The target, selenoprotein YdfZ from Enterobacterales: MEVNMIKVYDRNRNQIIPGKRVMVAQTGEIDVAKAIHAEGLAPVQAEREPVVELQHTGERYVPFDLVRLG

The starting binder, a nanobody of 124 residues: EVQLVESGGRLVRTGGSLRLSCAASGFTSGIELMGWFRQAPGKEREVVAAIIFHEDSTWHADFVKGRFTISRDNAKNTVYLQMNSLKPEDTAVYYCAAYDASDENDKGFQFKYWGQGTQVTVSS

Predicted structure:
């Protein structure tokens, strides 16, 4: 079991899972969630901080600013 | 290929309502989501709302705050945007777009299909 198995969710309560496609909500850009950087954070904090790294841009987003795609 | 045709945009007064429609035709089986975007003069295009087909779930931008609702009619391949409590800052060209993940090239990371746009003007 990996340390910091913090789960983060989009606004529709869909879990953001590394390897799955996401849309950046404000821009419509589509990318892949690469990693969740929530080490040492409580779940409430992880939902409020830019913990989701995207694969193609390398940028990090707050989970609620992403929309998980199928 | 997929064709998207928007309709319903017009001039309305502040506080008014509009319903935009986006009819999809052609080879639509690969569409994973459809969305409404808008672009006002001198501004960047922004996402207004989206509907994810296989999860039958929706997303709406914060700036619409429950005023706009995206929905769809699967029998007619049509997506709607119900726009209530309209404000002058909602004035923009509204575009329907569709994301098709079945395309196996690098374009799988952008909306592939776009409508021509429909003008919404909200007067004070």
């Amino acid at each position: 079991m990996e340390v910091n198995m913090i789960k983060v969710y989009d606004r529709n309560r869909n879990q953001i899972i590394p390897g799955k496609r996401v849309m950046v909500a404000q821009t419509g850009e589509i990318d892949v969630a690469k990693a969740i950087h929530a080490e040492g954070l409580a779940p409430v904090q992880a939902e409020r901080e830019p913990v989701v790294e995207l694969q193609h841009t390398g940028e990090r987003y707050v989970p609620f600013d992403l929309v998980r795609l199928g | 290929e997929v064709q998207l045709v928007e309709s319903g945009g017009r001039l309305v007064r502040t506080g008014g309502s509009l319903r935009l429609s986006c009819a999809a035709s052609g080879f639509t089986s690969g569409i994973e989501l459809m969305g409404w975007f808008r672009q006002a003069p001198g501004k960047e295009r922004e996402v207004v709302a989206a509907i994810i087909f296989h999860e039958d779930s929706t997303w709406h931008a914060d700036f619409v705050k429950g005023r706009f609702t995206i929905s769809r009619d699967n029998a007619k391949n049509t997506v709607y945007l119900q726009m209530n409590s309209l404000k002058p800052e909602d004035t923009a060209v509204y575009y329907c777009a569709a994301y098709d993940a079945s395309d196996e090239n690098d374009k799988g990371f952008q909306f592939k299909y776009w409508g021509q746009g429909t003008q919404v003007t909200v007067s004070s």

The site combined the target's strand residues R21, M23, G28, I30, D31, V32, V67 and R68 with its loop residues R11, N12, N14, A25, Q26, T27, H56, L69 and G70. Numbering runs sequentially along each chain and follows no antibody convention. All structures and effects on binding described here came from computation, and none was measured.

The starting binder used all three of its recognition loops. In CDR1, E32 formed a salt bridge with target R21, and L33 rested on target L69. In CDR2, I52 met target V67, H54 met target G70, and W59 covered target A25 and V67, while E55 hydrogen-bonded to target N14 and T58 made a backbone hydrogen bond with target N12. In CDR3, Y99 hydrogen-bonded to target R21 and leaned on target I30 and L69, F109 lay across target I30, D31, V32 and H56, and F111 sat against target M23 and I30. From the framework, V47 touched target T27 and D62 formed a salt bridge with target R11. Each trial made replacements in the best binder so far, the incumbent, and was judged against it.

Under H54F, the first trial, predicted binding to the target was essentially unaffected. The CDR2 histidine had touched G70, the target's last residue. Phenylalanine offers a larger, less polar ring, but the variant could not be placed reliably on the target, so its contacts were unknown. The starting design remained the incumbent.

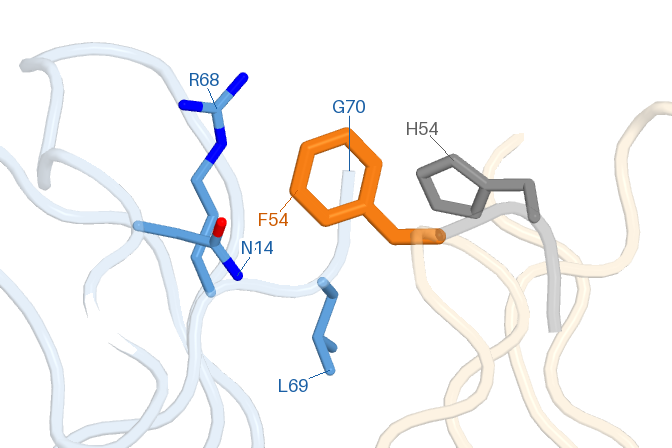
H54F is shown with target N14, R68, L69 and G70, with the old side chain in gray, the new one in orange and target residues in blue. Throughout, dashed lines are the polar contacts of just the one model drawn; the text counts only contacts that most of the models share.

F53I/E55N/Y99F was computed to be binding-neutral. Binder position 53 had no lasting contact with either side chain. N55 lost the hydrogen bond to target N14, and F99, lacking the tyrosine hydroxyl, lost the one to target R21 but lay against R21 and I30. Meanwhile binder I52 reached target L69 and binder W59 reached target M23. The added packing may have offset the lost bonds, or those bonds may have been worth little. The replacements were not kept.

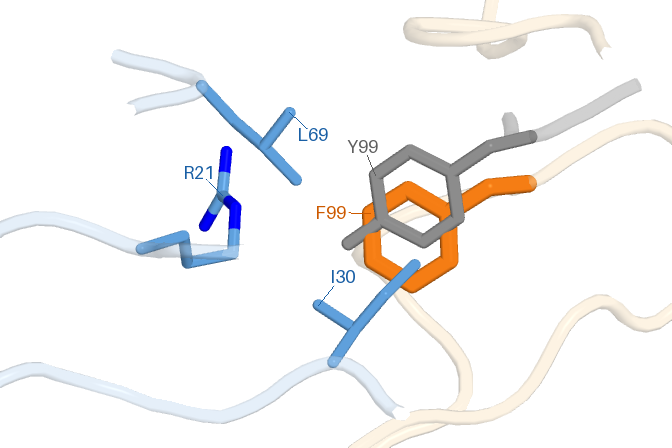
Y99F is shown beside target R21, I30 and L69.

Carrying Y99F/G108Y/F111S, the binder formed a modelled interaction that roughly matched the incumbent's. Within CDR3, this removed the hydroxyl bonded to target R21, put a large ring where glycine had grazed target R21 and I30, and took away the ring that had covered target M23 and I30. No dependable arrangement emerged, so contacts could not explain the tie, and the incumbent stood.

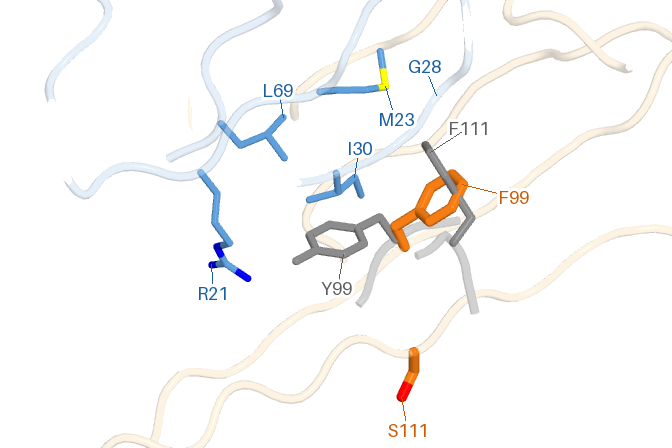
Y99F and F111S are laid onto the earlier design's pose, near target R21, M23, G28, I30 and L69.

Under H54F/F109W/K112Q, binding was predicted to be better. Binder F54 now spread over target N14, R68 and G70, where histidine had reached only G70. In CDR3, W109 kept the neighbours of the old phenylalanine and added a backbone-to-backbone hydrogen bond with target I30. Binder position 112 made no sustained contact before or after, and binder I52 picked up target L69. Broader aromatic coverage was a plausible cause, although this trial could not divide the credit. The variant became the incumbent.

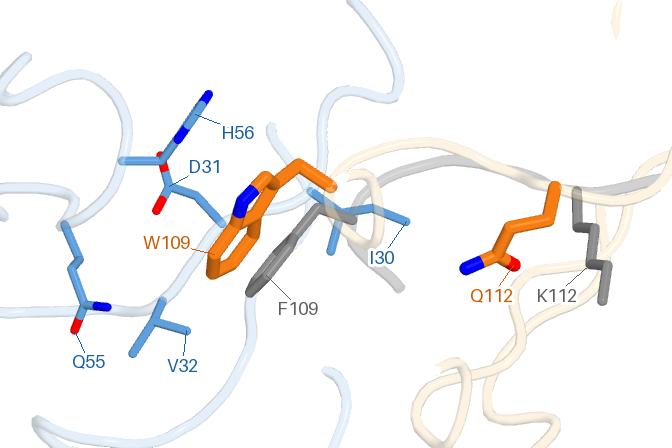
F109W and K112Q are shown with target I30, D31, V32, Q55 and H56.

E32K/I52R/F111Y was a predicted loss for binding. Binder E32 had paired with target R21, so lysine would set like charges together. Arginine at binder position 52 would bring a charge to the nonpolar target V67 and L69, and tyrosine at 111 would add a hydroxyl near target M23 and I30. Any of these could have hurt, but the variant had no trustworthy pose in which to check. It was discarded.

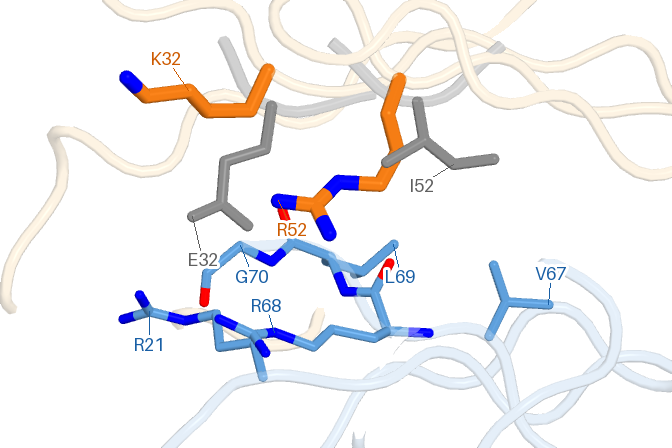
I52R and E32K are laid onto the earlier design's pose, near target R21, V67, R68, L69 and G70.

Carrying A50E, the binder formed a computed interaction far weaker than the incumbent's. This CDR2 alanine had only brushed target M23, and the variant's placement was uncertain. A likely reading is that there was little room for a longer side chain, or little water to solvate its charge. A residue can make almost no contact and still be hard to replace. Alanine stayed.

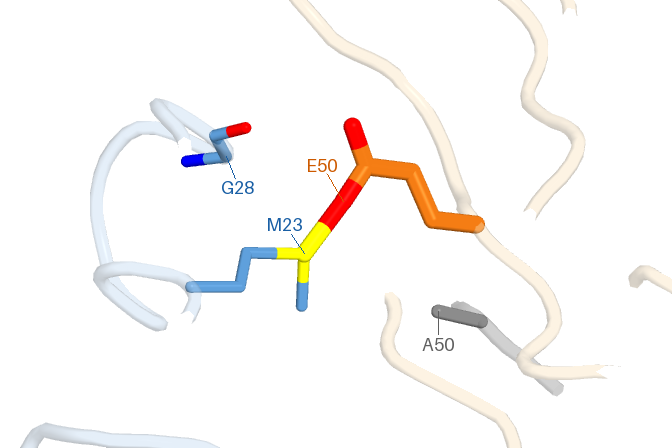
A50E is shown near target M23 and G28.

Under Y99D, modelled binding was worse. In the incumbent, this CDR3 tyrosine hydrogen-bonded to target R21 and pressed against R21 and I30. Aspartate might seem a natural partner for arginine, but it is short and offers little surface to an isoleucine. Losing the ring probably mattered, though no reliable complex was available to confirm it. The replacement was dropped.

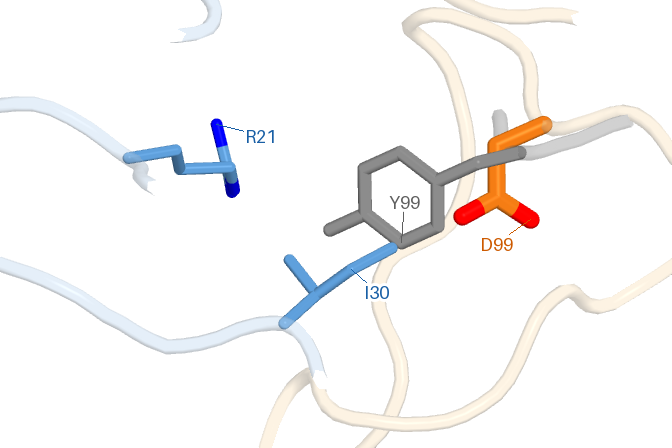
Y99D is laid onto the earlier design's pose, beside target R21 and I30.

F111W was a predicted gain for binding. The CDR3 phenylalanine had contacted target M23 and I30. Tryptophan kept I30, gave up M23 and hydrogen-bonded to the backbone of target G28, which binder V47 now also touched. Unlike phenylalanine, tryptophan has a ring NH to donate to a backbone carbonyl, and this may have helped seat the loop. W111 passed into the new incumbent.

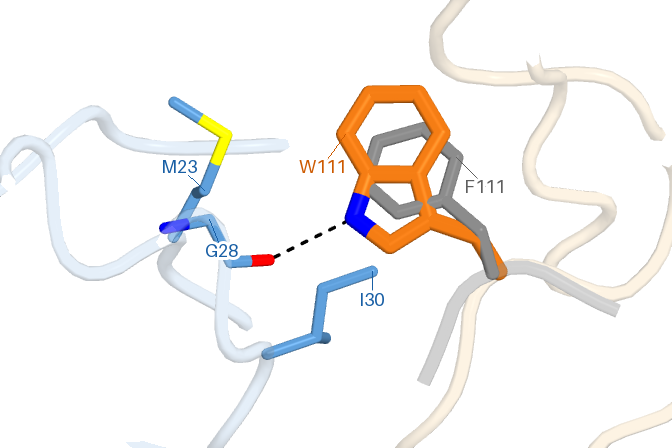
F111W is shown with target M23, G28 and I30.

With E32S, the binder's expected hold on the target about equalled the incumbent's. By this stage the CDR1 glutamate only skimmed target R21, L69 and G70, without its original salt bridge, and serine made no persistent contact. There was apparently little to lose, which suggested that the bridge was dispensable. E32 was retained.

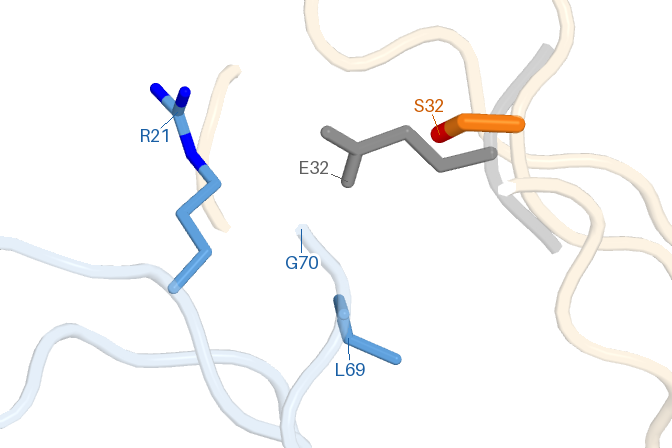
E32S is shown near target R21, L69 and G70.

Under W111Q, computed binding was about unchanged. Glutamine also has a side-chain NH, and it preserved the hydrogen bond to the backbone of target G28 while giving up target I30. Elsewhere, binder V47 left target G28, and binder L33 took over from W59 against target M23. The tie suggested that a large ring was not essential when a smaller donor could reach the same backbone. The incumbent kept W111.

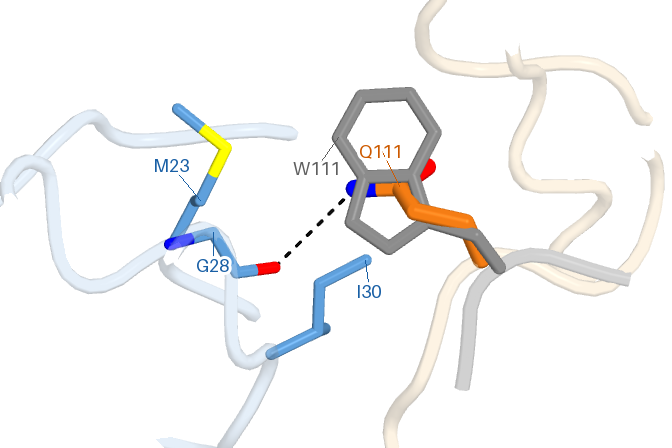
W111Q is shown with target M23, G28 and I30.

S57Q was a gain for modelled binding. The short CDR2 serine had scarcely reached target N12, whereas glutamine lay along N12 and hydrogen-bonded to both it and target N14. Amides can donate and accept hydrogen bonds, so glutamine complements asparagine well, and its extra length probably closed the gap to this polar loop. The variant became the incumbent.

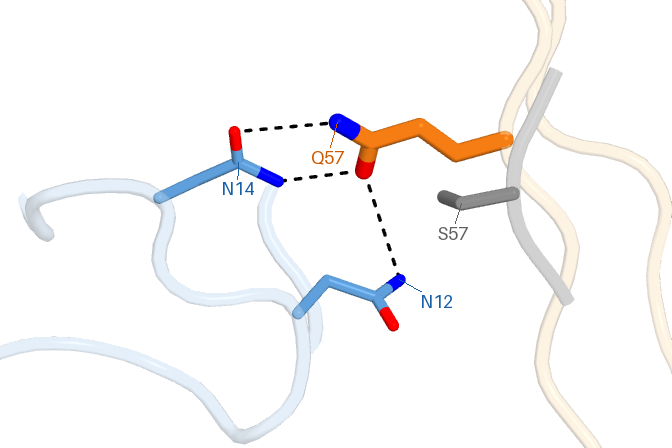
S57Q is shown beside target N12 and N14.

Carrying F54N, the binder formed a predicted interaction weaker than the incumbent's. The phenylalanine had covered target R68, L69 and G70, but asparagine made only glancing contact with G70. Binder L33 also lost target I30, and binder I52 lost target V67. A small polar side chain seemed unable to replace the ring against the end of the target chain, and nearby packing may have loosened as a result. F54 stayed.

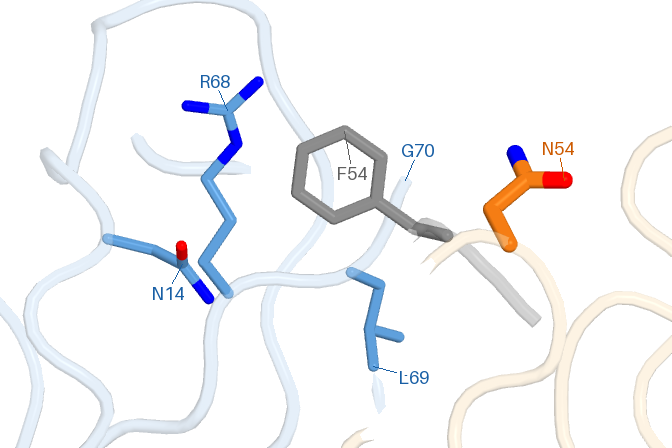
F54N is shown with target N14, R68, L69 and G70.

Under Y99F alone, predicted binding was effectively unaffected. The incumbent's tyrosine no longer hydrogen-bonded to target R21, and either ring rested against target R21 and I30. Taken with the aspartate result, this implied that the ring did the useful work and the hydroxyl was optional. The incumbent was unchanged.

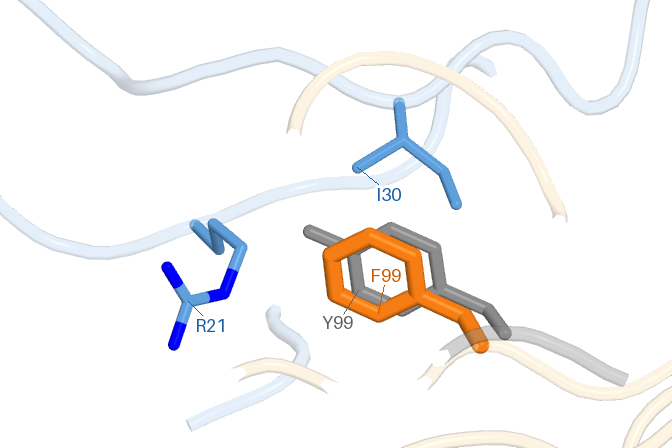
Y99F is shown against target R21 and I30.

L33V/F53G/G108P was binding-neutral in the prediction. The shorter V33 of CDR1 held target L69 but lost target I30, which binder P108 now lightly touched, and binder position 53 again had no stable contact. In the framework, F37 gained target G28 and V47 gained target M23, while in CDR2, I52 lost target V67 and F54 lost target L69. These changes may have cancelled out, and none of the replacements was carried forward.

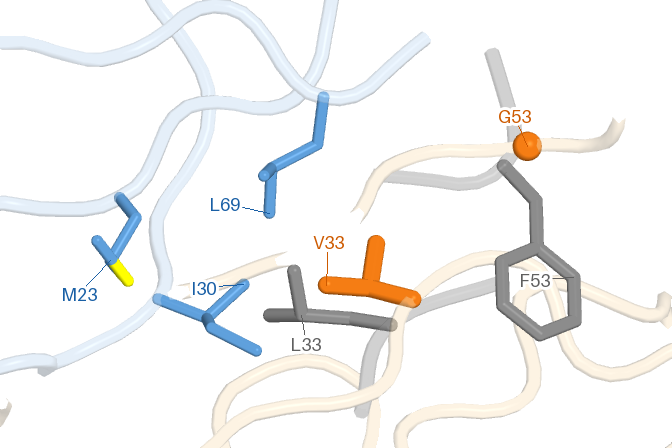
L33V and F53G are shown with target M23, I30 and L69.

Carrying M34I/Y99F/E104V, the binder formed a computed interaction stronger than the incumbent's. Neither position 34 in CDR1 nor 104 in CDR3 held a contact with the target before or after, and F99 met target R21 and I30 as tyrosine had. The new packing appeared elsewhere, between binder E32 and target R21 and between binder W109 and target I30. Since Y99F alone had been neutral, the other replacements or the combination may have adjusted the loops, but direct contacts did not explain the gain. All three entered the incumbent.

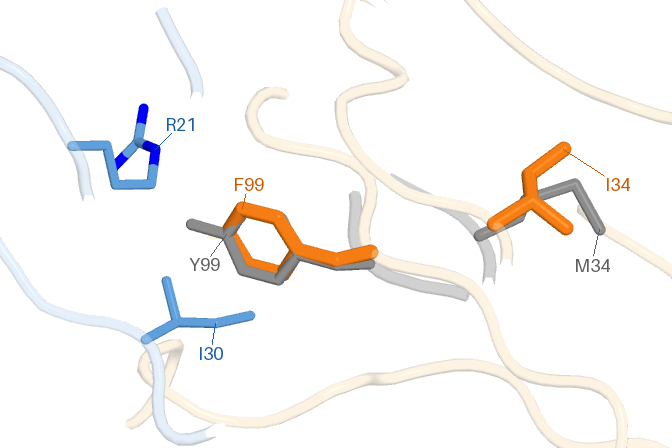
Y99F and M34I are shown with target R21 and I30.

Under F54H, a return to the starting residue, predicted binding was worse. Phenylalanine had spanned target N14, R68, L69 and G70, and histidine retreated to G70 alone. This isolated the value of F54 in the incumbent. Because the opposite replacement had been neutral in the first trial, that value probably depended on the rest of the binder. F54 was kept.

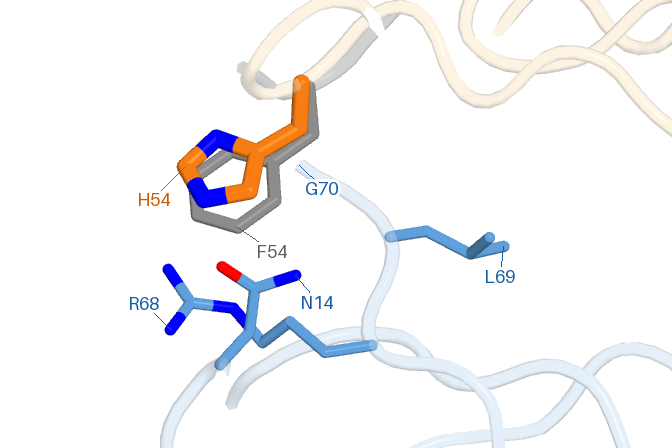
F54H is shown with target N14, R68, L69 and G70.

W111A was modelled as binding-neutral. Alanine lost both the hydrogen bond to target G28 and the contact with target I30, and the binder shifted on the target. Binder W59 now hydrogen-bonded to the backbone of target A25 and lay against target T27 and G28, while binder E32, I52 and F54 lost their packing with target R21, V67 and G70, respectively. The new arrangement may have compensated for the missing side chain, so the tie did not show that W111 had been idle. The incumbent stood.

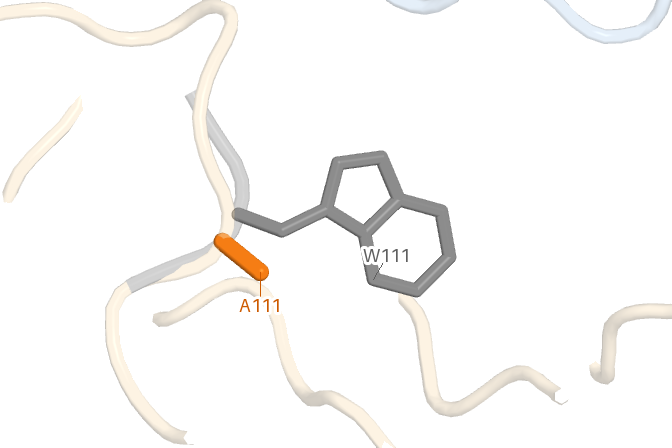
W111A is shown with the old binder laid onto the new pose, with no target residue close enough to be drawn.

The best design overall carried M34I/H54F/S57Q/Y99F/E104V/F109W/F111W/K112Q. Its predicted binding was far better than that of the starting binder, and its interface was modelled with moderate confidence.

Its sequence: EVQLVESGGRLVRTGGSLRLSCAASGFTSGIELIGWFRQAPGKEREVVAAIIFFEDQTWHADFVKGRFTISRDNAKNTVYLQMNSLKPEDTAVYYCAAFDASDVNDKGWQWQYWGQGTQVTVSS

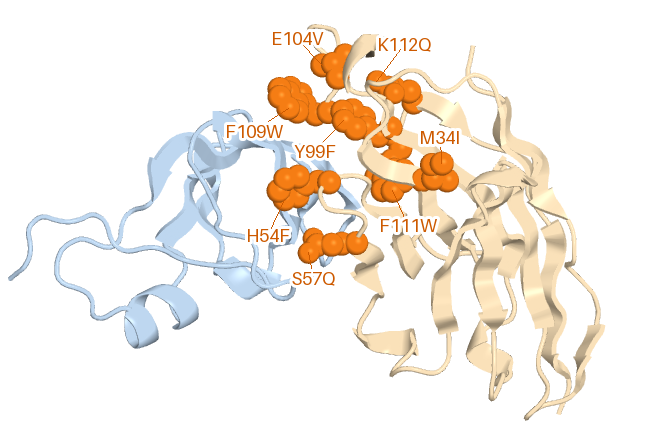
The whole final complex is shown with the target in pale blue, the binder in pale orange and the side chains that differ from the start as orange spheres.

For this target, the predictions favored aromatic and aliphatic side chains over the exposed strands, with polar partners for the adjoining loops. Around target I30, that meant a ring at binder position 99, with or without a hydroxyl, and tryptophans at 109 and 111. W109 also reached target V32 and hydrogen-bonded to target H56, though it was never tested alone. W111 bonded to the backbone of target G28 and improved on phenylalanine, yet glutamine did about as well, as did alanine in a shifted pose. Toward the end of the target chain, the predictions favored binder F54 over histidine or asparagine once the other replacements were present. Binder L33, I52 and W59 completed the nonpolar cover of target M23, I30, V67 and L69.

At target N12 and N14, the predictions favored the reach and hydrogen bonding of glutamine at binder position 57, alongside the backbone bond from binder T58 and the salt bridge between binder D62 and target R11. They tolerated serine at binder position 32 and, within combined replacements, smaller residues at 53. They argued against trading the binder's rings at 54 and 99 for small polar or charged side chains, against the combination E32K/I52R/F111Y, and most strongly against putting glutamate in place of the small A50 beside target M23.